# An antibody Fv against the strand and helix surface of CsgE

A methionine, set in a strand that also carries two phenylalanines, is the most distinctive residue of this site on CsgE, a curli assembly and transport component from Pseudomonas. The strand begins with a pair of arginines, and the neighbouring helical surface mixes hydrophobic, amide and acidic side chains.

Target sequence: MIGQTMTMAGRAFYDSFASAWRDKDEDGTFTVAISERPTARLGSQVFVDYGNRRLFSMFLPPNRTLIPAIGADAAAQVYQAILDYQLAQFFGDPDLGRDEL

Starting antibody Fv: VH: EVQLQESGPSLVKPSQTLSLTCSVTGDSITDARWSWIRKFPGNKLEYMGYILDSTLTRYHPSLKSRISITRDTSKNQYYLQLNSVTTEDTATYYCARDDDHYWGQGTSVTVSS VL: DIVLTQSPATLSVTPGDSVSLSCRASQSVSVFVHWYQQKSHESPRLLIKYAEELHSGIPSRFSGSGSGTDFTLSINSVETEDFGMYFCQQTSGYHYTFGGGTKLEIK

Computed backbone of the complex, before any changes:
């Protein structure tokens, strides 16, 4: 995991995501990057990227008690998105996958 | 200030493809989760799916055989295509930015012979 | 799919009354429930996010509570502009769903 967070809320998101991510990706198979963009009106926006693919984004709520649940849910979403993407590449990509099985 | 505006036909014949456009002004579409939601007669809402980046889409399971959500970053627009429509696809269609729960004004589509 | 059941389907009240609208999920959705108001000929407006967080610009007479499967939207002293449809939405995991709505109407 790679992280660039700038706020207390972004750091809390990173920490909860990372904790849940470790349980999902125990072998370290996938590398994801977490970044944060502050906004004037809506608070900080967080992003989770897998290579050049953005798999998650949201504006963090000001109530930090929500962030552990948000981070864990984001980790589950991103992990499933990577698995679904890899299955589509392996079985559904006409250049690579279906016929080769 | 971000603004979302749906556009497309108000009437589509059964078995045709419904194509809608969401035009976004005031922010780039590359930075958020962009969704389509529809409201049926009788006030039932359905989350149809979203696009996040050009390579990640997620669709409602009942629609995934006939739905496509795409985008054009040079026009700052994203699109809904729904194939093989029936009268049960008659609804008001909304585009939305999920990140902050912000919806467009909606466009009414009737599927009828 | 996670089914959200809203009750009652219709709630008839007089301005000044306080009301509670229920949203129940078929399985736990943690705190990932959001409440919208939709008036005639308007798009939905977010009222409450994450079960209990009042959205910016929403009057404090609106409040939300709950976690897991049982969620409540409360309106303290209903005003005439509050009449319309109310929807809950869950955003747990991948497949977001809405409740069937509660119509708040004048008695």
């Amino acid at each position: 995991m790679i992280g660039q967070t700038m706020t207390m809320a972004g750091r809390a998101f990173y920490d909860s995501f990372a904790s849940a991510w470790r349980d999902k990706d125990e072998d370290g198979t996938f590398t994801v990057a977490i970044s944060e963009r502050p906004t004037a009106r809506l608070g900080s926006q967080v992003f989770v990227d897998y290579g050049n693919r953005r798999l998650f984004s949201m504006f963090l709520p000001p109530n930090r008690t929500l962030i552990p649940a948000i981070g864990a849910d984001a980790a589950a979403q991103v992990y499933q998105a990577i698995l679904d993407y890899q299955l589509a590449q392996f079985f559904g990509d006409p250049d690579l996958g279906r016929d080769e099985l | 200030e971000v603004q979302l505006q749906e556009s497309g036909p108000s009437l589509v014949k059964p078995s045709q493809t419904l194509s809608l456009t969401c035009s976004v002004t005031g922010d780039s579409i590359t930075d958020a989760r962009w969704s389509w939601i529809r409201k049926f007669p009788g006030n039932k809402l359905e989350y149809m799916g979203y696009i996040l980046d050009s390579t990640l889409t997620r669709y409602h399971p009942s629609l995934k055989s006939r739905i496509s959500i795409t985008r054009d970053t040079s026009k700052n627009q994203y699109y809904l295509q729904l194939n093989s429509v029936t009268t049960e696809d008659t609804a008001t269609y909304y585009c939305a930015r999920d990140d902050d729960h912000y919806w467009g004004q909606g466009t009414s589509v009737t599927v009828s012979s | 799919d996670i089914v959200l059941t809203q009750s009652p389907a219709t709630l008839s009240v007089t301005p000044g009354d306080s009301v509670s609208l229920s949203c129940r999920a078929s399985q736990s959705v943690s705190v990932f429930v959001h409440w919208y108001q939709q008036k005639s000929h308007e798009s939905p407006r977010l009222l409450i996010k994450y079960a209990e967080e009042l959205h910016s610009g929403i009057p404090s007479r609106f409040s939300g509570s709950g976690s897991g499967t049982d969620f409540t939207l409360s309106i303290n002293s209903v005003e005439t502009e509050d009449f319309g449809m109310y929807f809950c939405q869950q955003t747990s995991g991948y497949h977001y769903t809405f409740g069937g709505g509660t119509k708040l109407e004048i008695k």

All structures and outcomes here were computed, and none was tested experimentally. Numbering runs sequentially along each chain. Binder residues are marked VH or VL, and unmarked residues belong to the target.

## 1. VH D99N, VL Y50V and VL Y94F

These replacements brought a large predicted loss against the starting design. No reliable pose emerged. Originally, VH Asp99 had hydrogen-bonded to Gln45, Ser57 and the Met58 backbone, VL Tyr50 had covered a hydrophobic patch, and VL Tyr94 had bonded to the helix backbone. The damage could not be assigned among them.

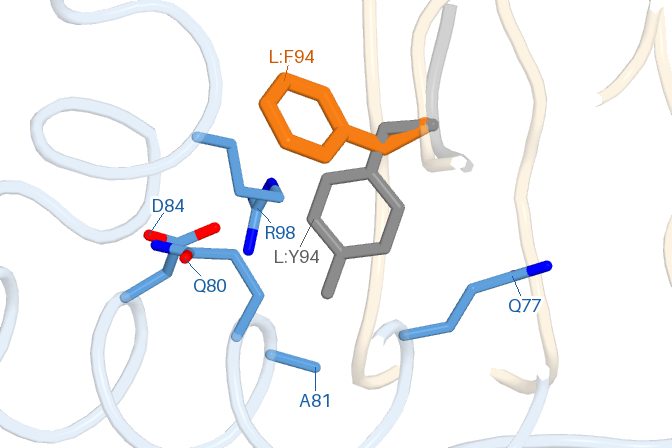
VL Y94F near target Gln77, Gln80, Ala81 and Asp84, with the old side chain gray, the new one orange and target residues blue. Here and below, any dashes link polar atoms that lie close in one sampled model; a bond that most other predictions lack is treated as absent in the text.

## 2. VH L52F, VL F32Y and VL G93D

Computed binding fell steeply, and the binder could not be placed with confidence. VH Leu52 had rested on Arg54, Leu55 and Phe56, and VL Phe32 on Ala69, Ile70 and Asp73. The VL Gly93 backbone had hydrogen-bonded to Asp73 and Gln77, so an aspartate there may have met both crowding and like charge.

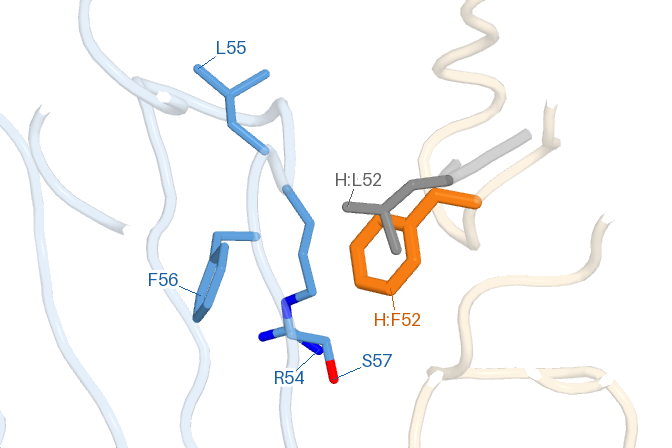
VH L52F beside target Arg54, Leu55, Phe56 and Ser57.

## 3. VH R33L, VH D99L and VH D100L

The result was a predicted loss. VH Arg33 had bonded to Gln77, VH Asp99 to the strands, and VH Asp100 had touched Leu42 and Phe59. None of the leucines kept a lasting contact, and VL Gly93 lost its bonds too. Hydrophobic side chains apparently could not substitute for this polar set.

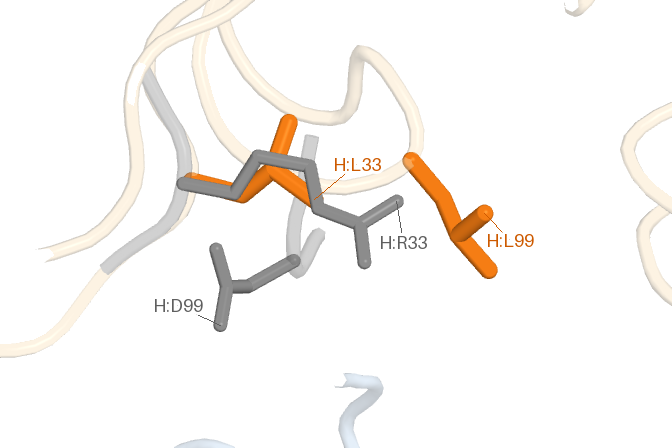
VH D99L and VH R33L, with the old binder laid onto the new pose and no target residue close enough to draw.

## 4. VH T55D

Computed binding held roughly level. In CDR-H2, VH Thr55 had leaned on Arg53, but the aspartate formed no lasting contact despite its complementary charge. VH Ser54 and VH Asp53 took up contacts with Arg53 and Arg54, perhaps offsetting those that VH Leu52 lost with Arg54 and Phe56.

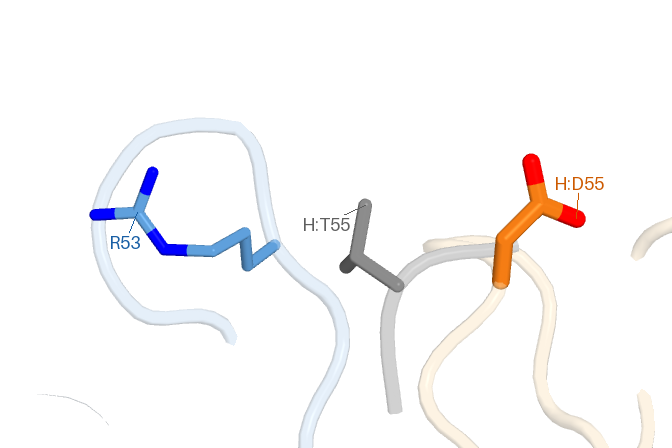
VH T55D beside target Arg53.

## 5. VL Y94S

The prediction was essentially unchanged. Serine gave up the CDR-L3 tyrosine's packing against Gln77, Gln80 and Ala81, along with its hydrogen bonds to the target backbone. Extensive as they looked, those contacts seemed to contribute little on balance.

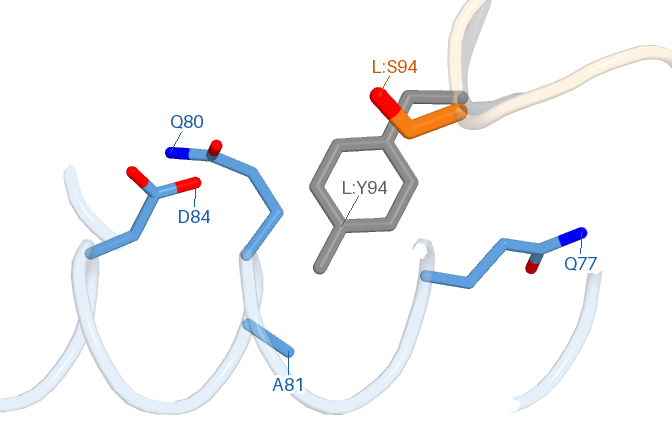
VL Y94S near target Gln77, Gln80, Ala81 and Asp84.

## 6. VH R58F, VH D100F and VL Y94T

Together these left computed binding about where it was. VH position 58 traded its salt bridge with Asp84 for packing on Glu100. VH Phe100 found no steady partner, and VL Thr94 retained only Gln77. New contacts elsewhere, including a bond from the VH Asp31 backbone to Ser57, may have compensated.

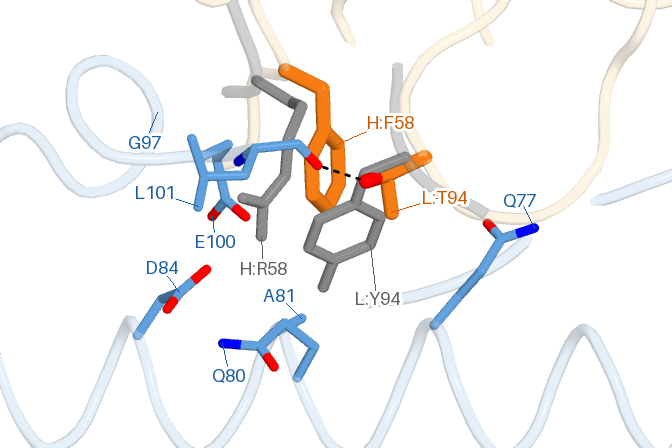
VL Y94T and VH R58F near target Gln77, Gln80, Asp84 and Glu100.

## 7. VH L52A, VL F32Y and VL G93D

A large predicted loss followed, again without a trustworthy pose. This design shared its VL replacements with design 2 but shrank VH Leu52 instead of enlarging it. That cast suspicion on the VL pair facing Asp73, although both VH replacements might also have been harmful.

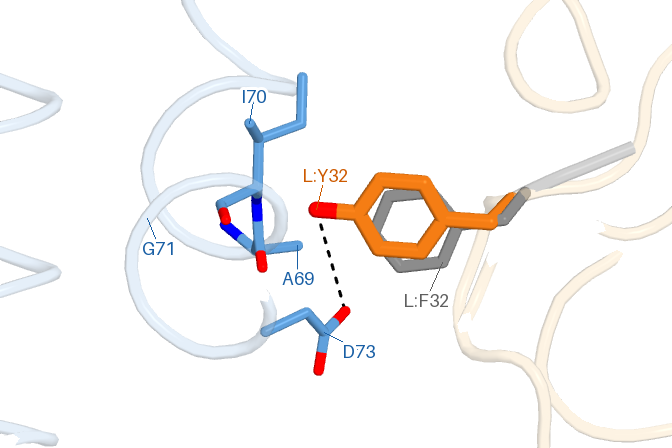
VL F32Y near target Ala69, Ile70 and Asp73.

## 8. VL Y50T

Computed binding went down. The CDR-L2 tyrosine had spanned Met58, Pro61, Leu66 and Ile70, whereas threonine reached only Leu66. The VL Gly93 bond to Gln77 also disappeared. A broad ring probably suited this hydrophobic patch better than a short branched side chain.

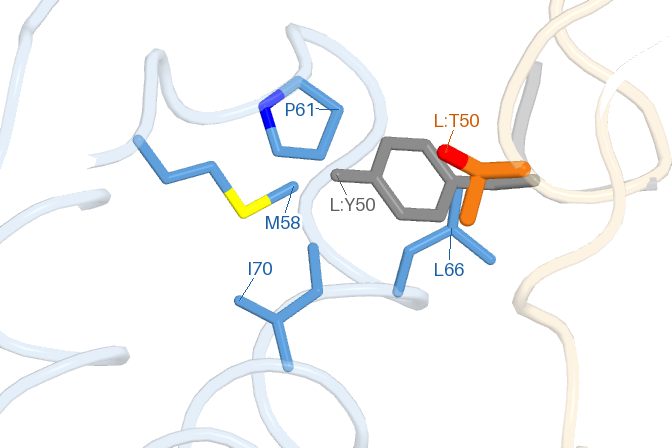
VL Y50T facing target Met58, Pro61, Leu66 and Ile70.

## 9. VH R58K

Neither a gain nor a loss was predicted. Lysine preserved the arginine's salt bridge to Asp84, added one to target Asp99 and touched Leu101. The extra charge pairing brought no evident benefit, possibly because exposed ion pairs compete with water.

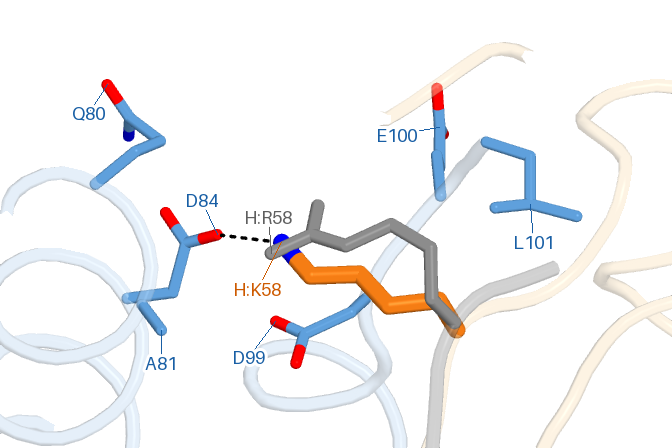
VH R58K near target Asp84, Asp99 and Leu101.

## 10. VH T30V, VL F32W and VL Y96L

This combination gave a predicted loss. VH Thr30 and VL Tyr96 had only grazed the target, and their successors made no stable contact. VL Trp32 left Ala69, reached Phe56 and Met58, and hydrogen-bonded to Asp73, while VL Gly93 lost its bonds to Asp73 and Gln77. The larger ring may have displaced CDR-L3, though it was not tested alone.

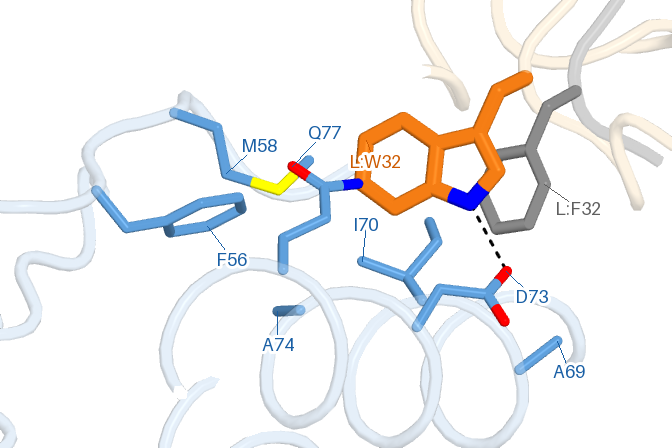
VL F32W among target Phe56, Met58, Ile70, Asp73 and Gln77.

## 11. VH R58N

Computed binding scarcely moved. Asparagine gave up the salt bridge with Asp84 and lay against Leu101. Together with the lysine and phenylalanine variants, this suggested that the position did not need a positive charge.

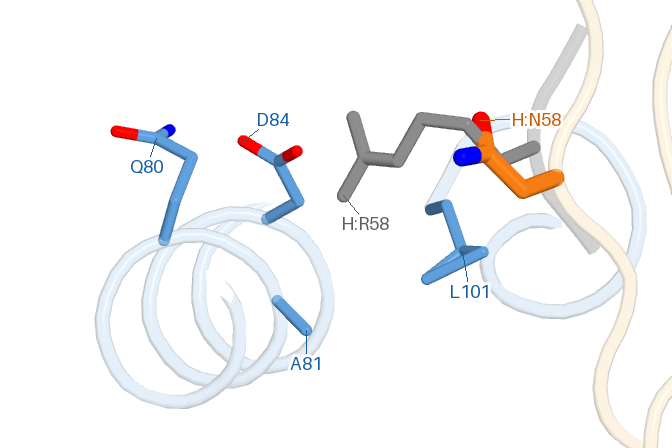
VH R58N near target Asp84 and Leu101.

## 12. VH A32I

This replacement produced a predicted gain and became the best design so far. The CDR-H1 alanine had only brushed Gln45 and Ser57, whereas isoleucine packed against Phe59. The VH Asp31 backbone bonded to Ser57, and VH Asp99 to the Phe59 backbone, although VL Tyr50 left Pro61. Covering the aromatic ring with a larger aliphatic side chain was the likely benefit.

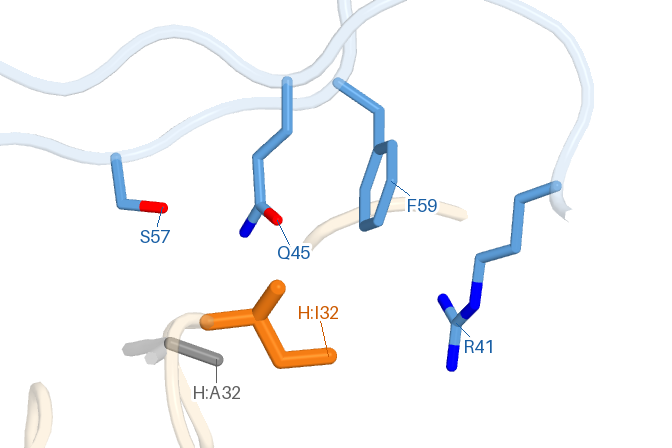
VH A32I near target Gln45, Ser57 and Phe59.

## 13. VH L52I

Against the best design so far, now carrying VH Ile32, computed binding dropped. Isoleucine kept Arg54 and Phe56 but lost the leucine's contact with Leu55. The pose shifted and VH Ile32 left Phe59. Branching closer to the backbone apparently fitted this strand less well.

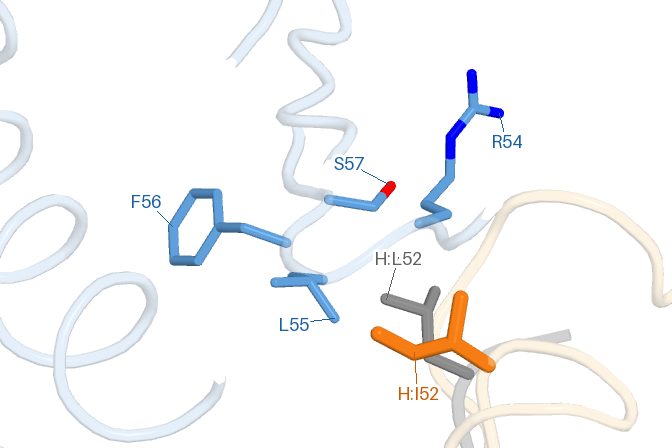
VH L52I beside target Arg54, Leu55 and Phe56.

## 14. VH L56N, VH R58I and VL Y50I

The predicted loss was large. VH Asn56 exchanged the leucine's packing on Leu55 for a bond to the Arg54 backbone. VH position 58, by now barely engaged, reached target Asp99 and Leu101, while VL position 50 stayed on Leu66. The binder moved, losing the VH Ile32 contact with Phe59 and the VH Leu52 contact with Phe56. Weaker strand packing was a plausible cause, but no replacement was isolated.

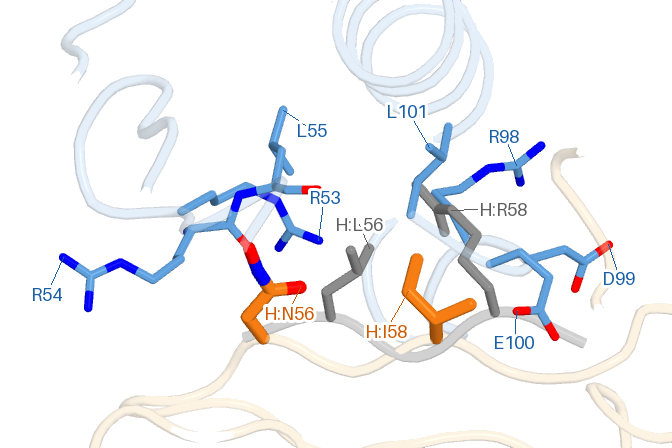
VH L56N and VH R58I near target Arg54, Leu55, Asp99 and Leu101.

## 15. VH D53N, VL V33L and VL S92K

Computed binding went up, and all three replacements joined VH Ile32 in the best design so far. VH Asp53 had hardly touched Arg54, but asparagine, whose amide can donate hydrogen bonds, bonded to its backbone. VL position 33 remained out of contact, and VL position 92 still only skimmed Asp73. The pose shifted, and VH Asp31 lost its salt bridge to Arg37. The new bond offered one explanation, though the credit could not be divided.

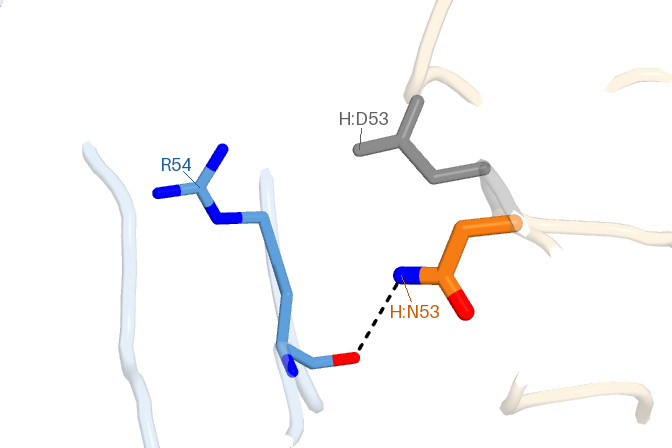
VH D53N beside target Arg54.

## 16. VH T55D, VL E52I and VL Y94F

Relative to design 15, these gave a predicted loss. VH Asp55 remained marginal, VL Ile52 gained contact with Leu66, and VL Phe94 added Leu101 to the tyrosine's contacts with Gln77 and Gln80. Hydrogen bonds from VH Asp31 to Ser57 and from VL Glu53 to Asn63 disappeared, as did VH Leu52 packing on Phe56. These losses may have outweighed the additions.

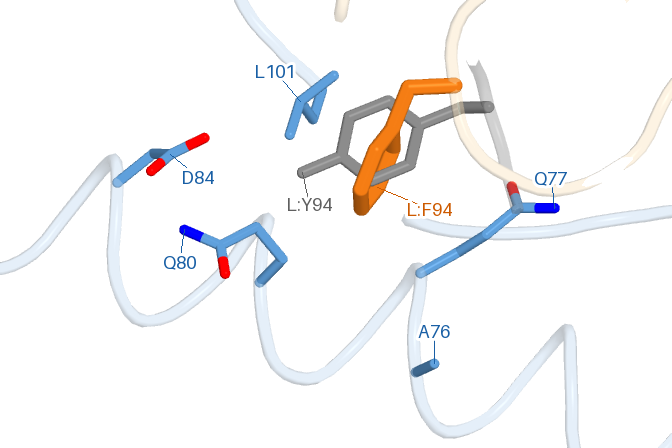
VL Y94F near target Gln77, Gln80 and Leu101.

## 17. VH T55D, VL F32L and VL Y94F

Computed binding declined from that of design 15. VH Asp55 had no steady partner, VL Leu32 kept Ile70 and Asp73 but lost Ala69, and VL Phe94 kept only Gln80. Thinner coverage of the helix may have mattered. VH Leu52 again left Phe56, although that had been tolerated in design 4.

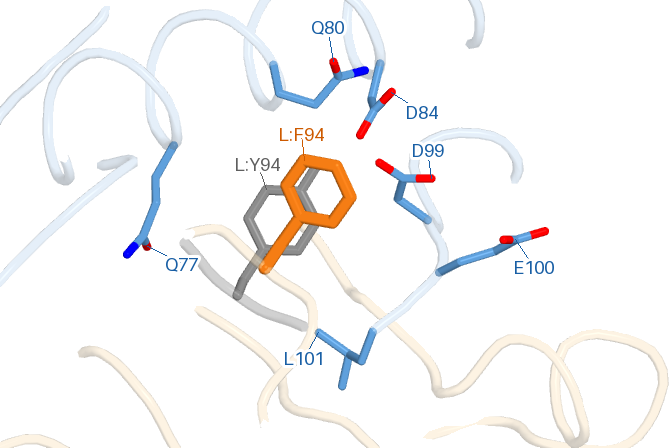
VL Y94F near target Gln77, Gln80 and Asp84.

## What the predictions favor at this site

Design 15 was the best overall, carrying VH A32I, VH D53N, VL V33L and VL S92K. It had a confidently modelled interface and a large predicted gain over the start.

Final Fv: VH: EVQLQESGPSLVKPSQTLSLTCSVTGDSITDIRWSWIRKFPGNKLEYMGYILNSTLTRYHPSLKSRISITRDTSKNQYYLQLNSVTTEDTATYYCARDDDHYWGQGTSVTVSS VL: DIVLTQSPATLSVTPGDSVSLSCRASQSVSVFLHWYQQKSHESPRLLIKYAEELHSGIPSRFSGSGSGTDFTLSINSVETEDFGMYFCQQTKGYHYTFGGGTKLEIK

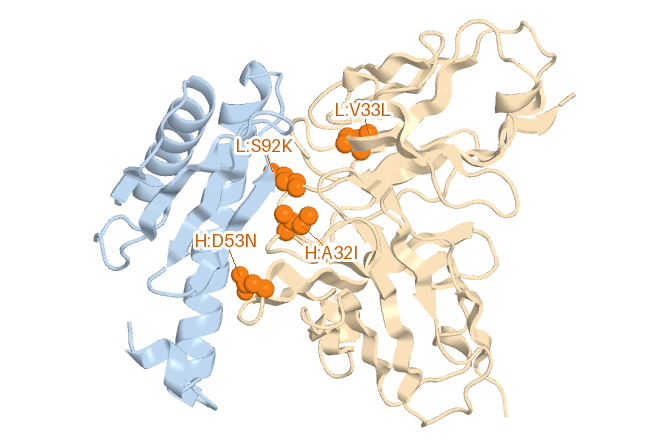
The final complex, with the target pale blue, the binder pale orange and side chains that differ from the start as orange spheres.

Along the strand, the predictions favored aliphatic packing: VH Ile32 on Phe59, VH Leu52 across Arg54 to Ser57, and VH Leu56 on Leu55. Single replacements supported the first two. Hydrogen bonds accompanied this packing, from VH Asn53 to the Arg54 backbone and from the VH Asp31 backbone to Ser57.

On the helical side, they favored VL Tyr50 over Leu66 and Ile70, VL Phe32 over Ala69, Ile70 and Asp73, and VL Gly93 bonding through its backbone to Asp73 and Gln77. VL Glu53 added a bond to Asn63. VH position 58 and VL position 94 were more permissive, at least in the starting design.

The predictions argued against isoleucine at VH position 52 and against shrinking VL Tyr50. On the weaker evidence of combined replacements, they also discouraged altering VL Phe32, placing an acid at VL position 93, and converting the polar VH Arg33, VH Asp99 and VH Asp100 to leucine.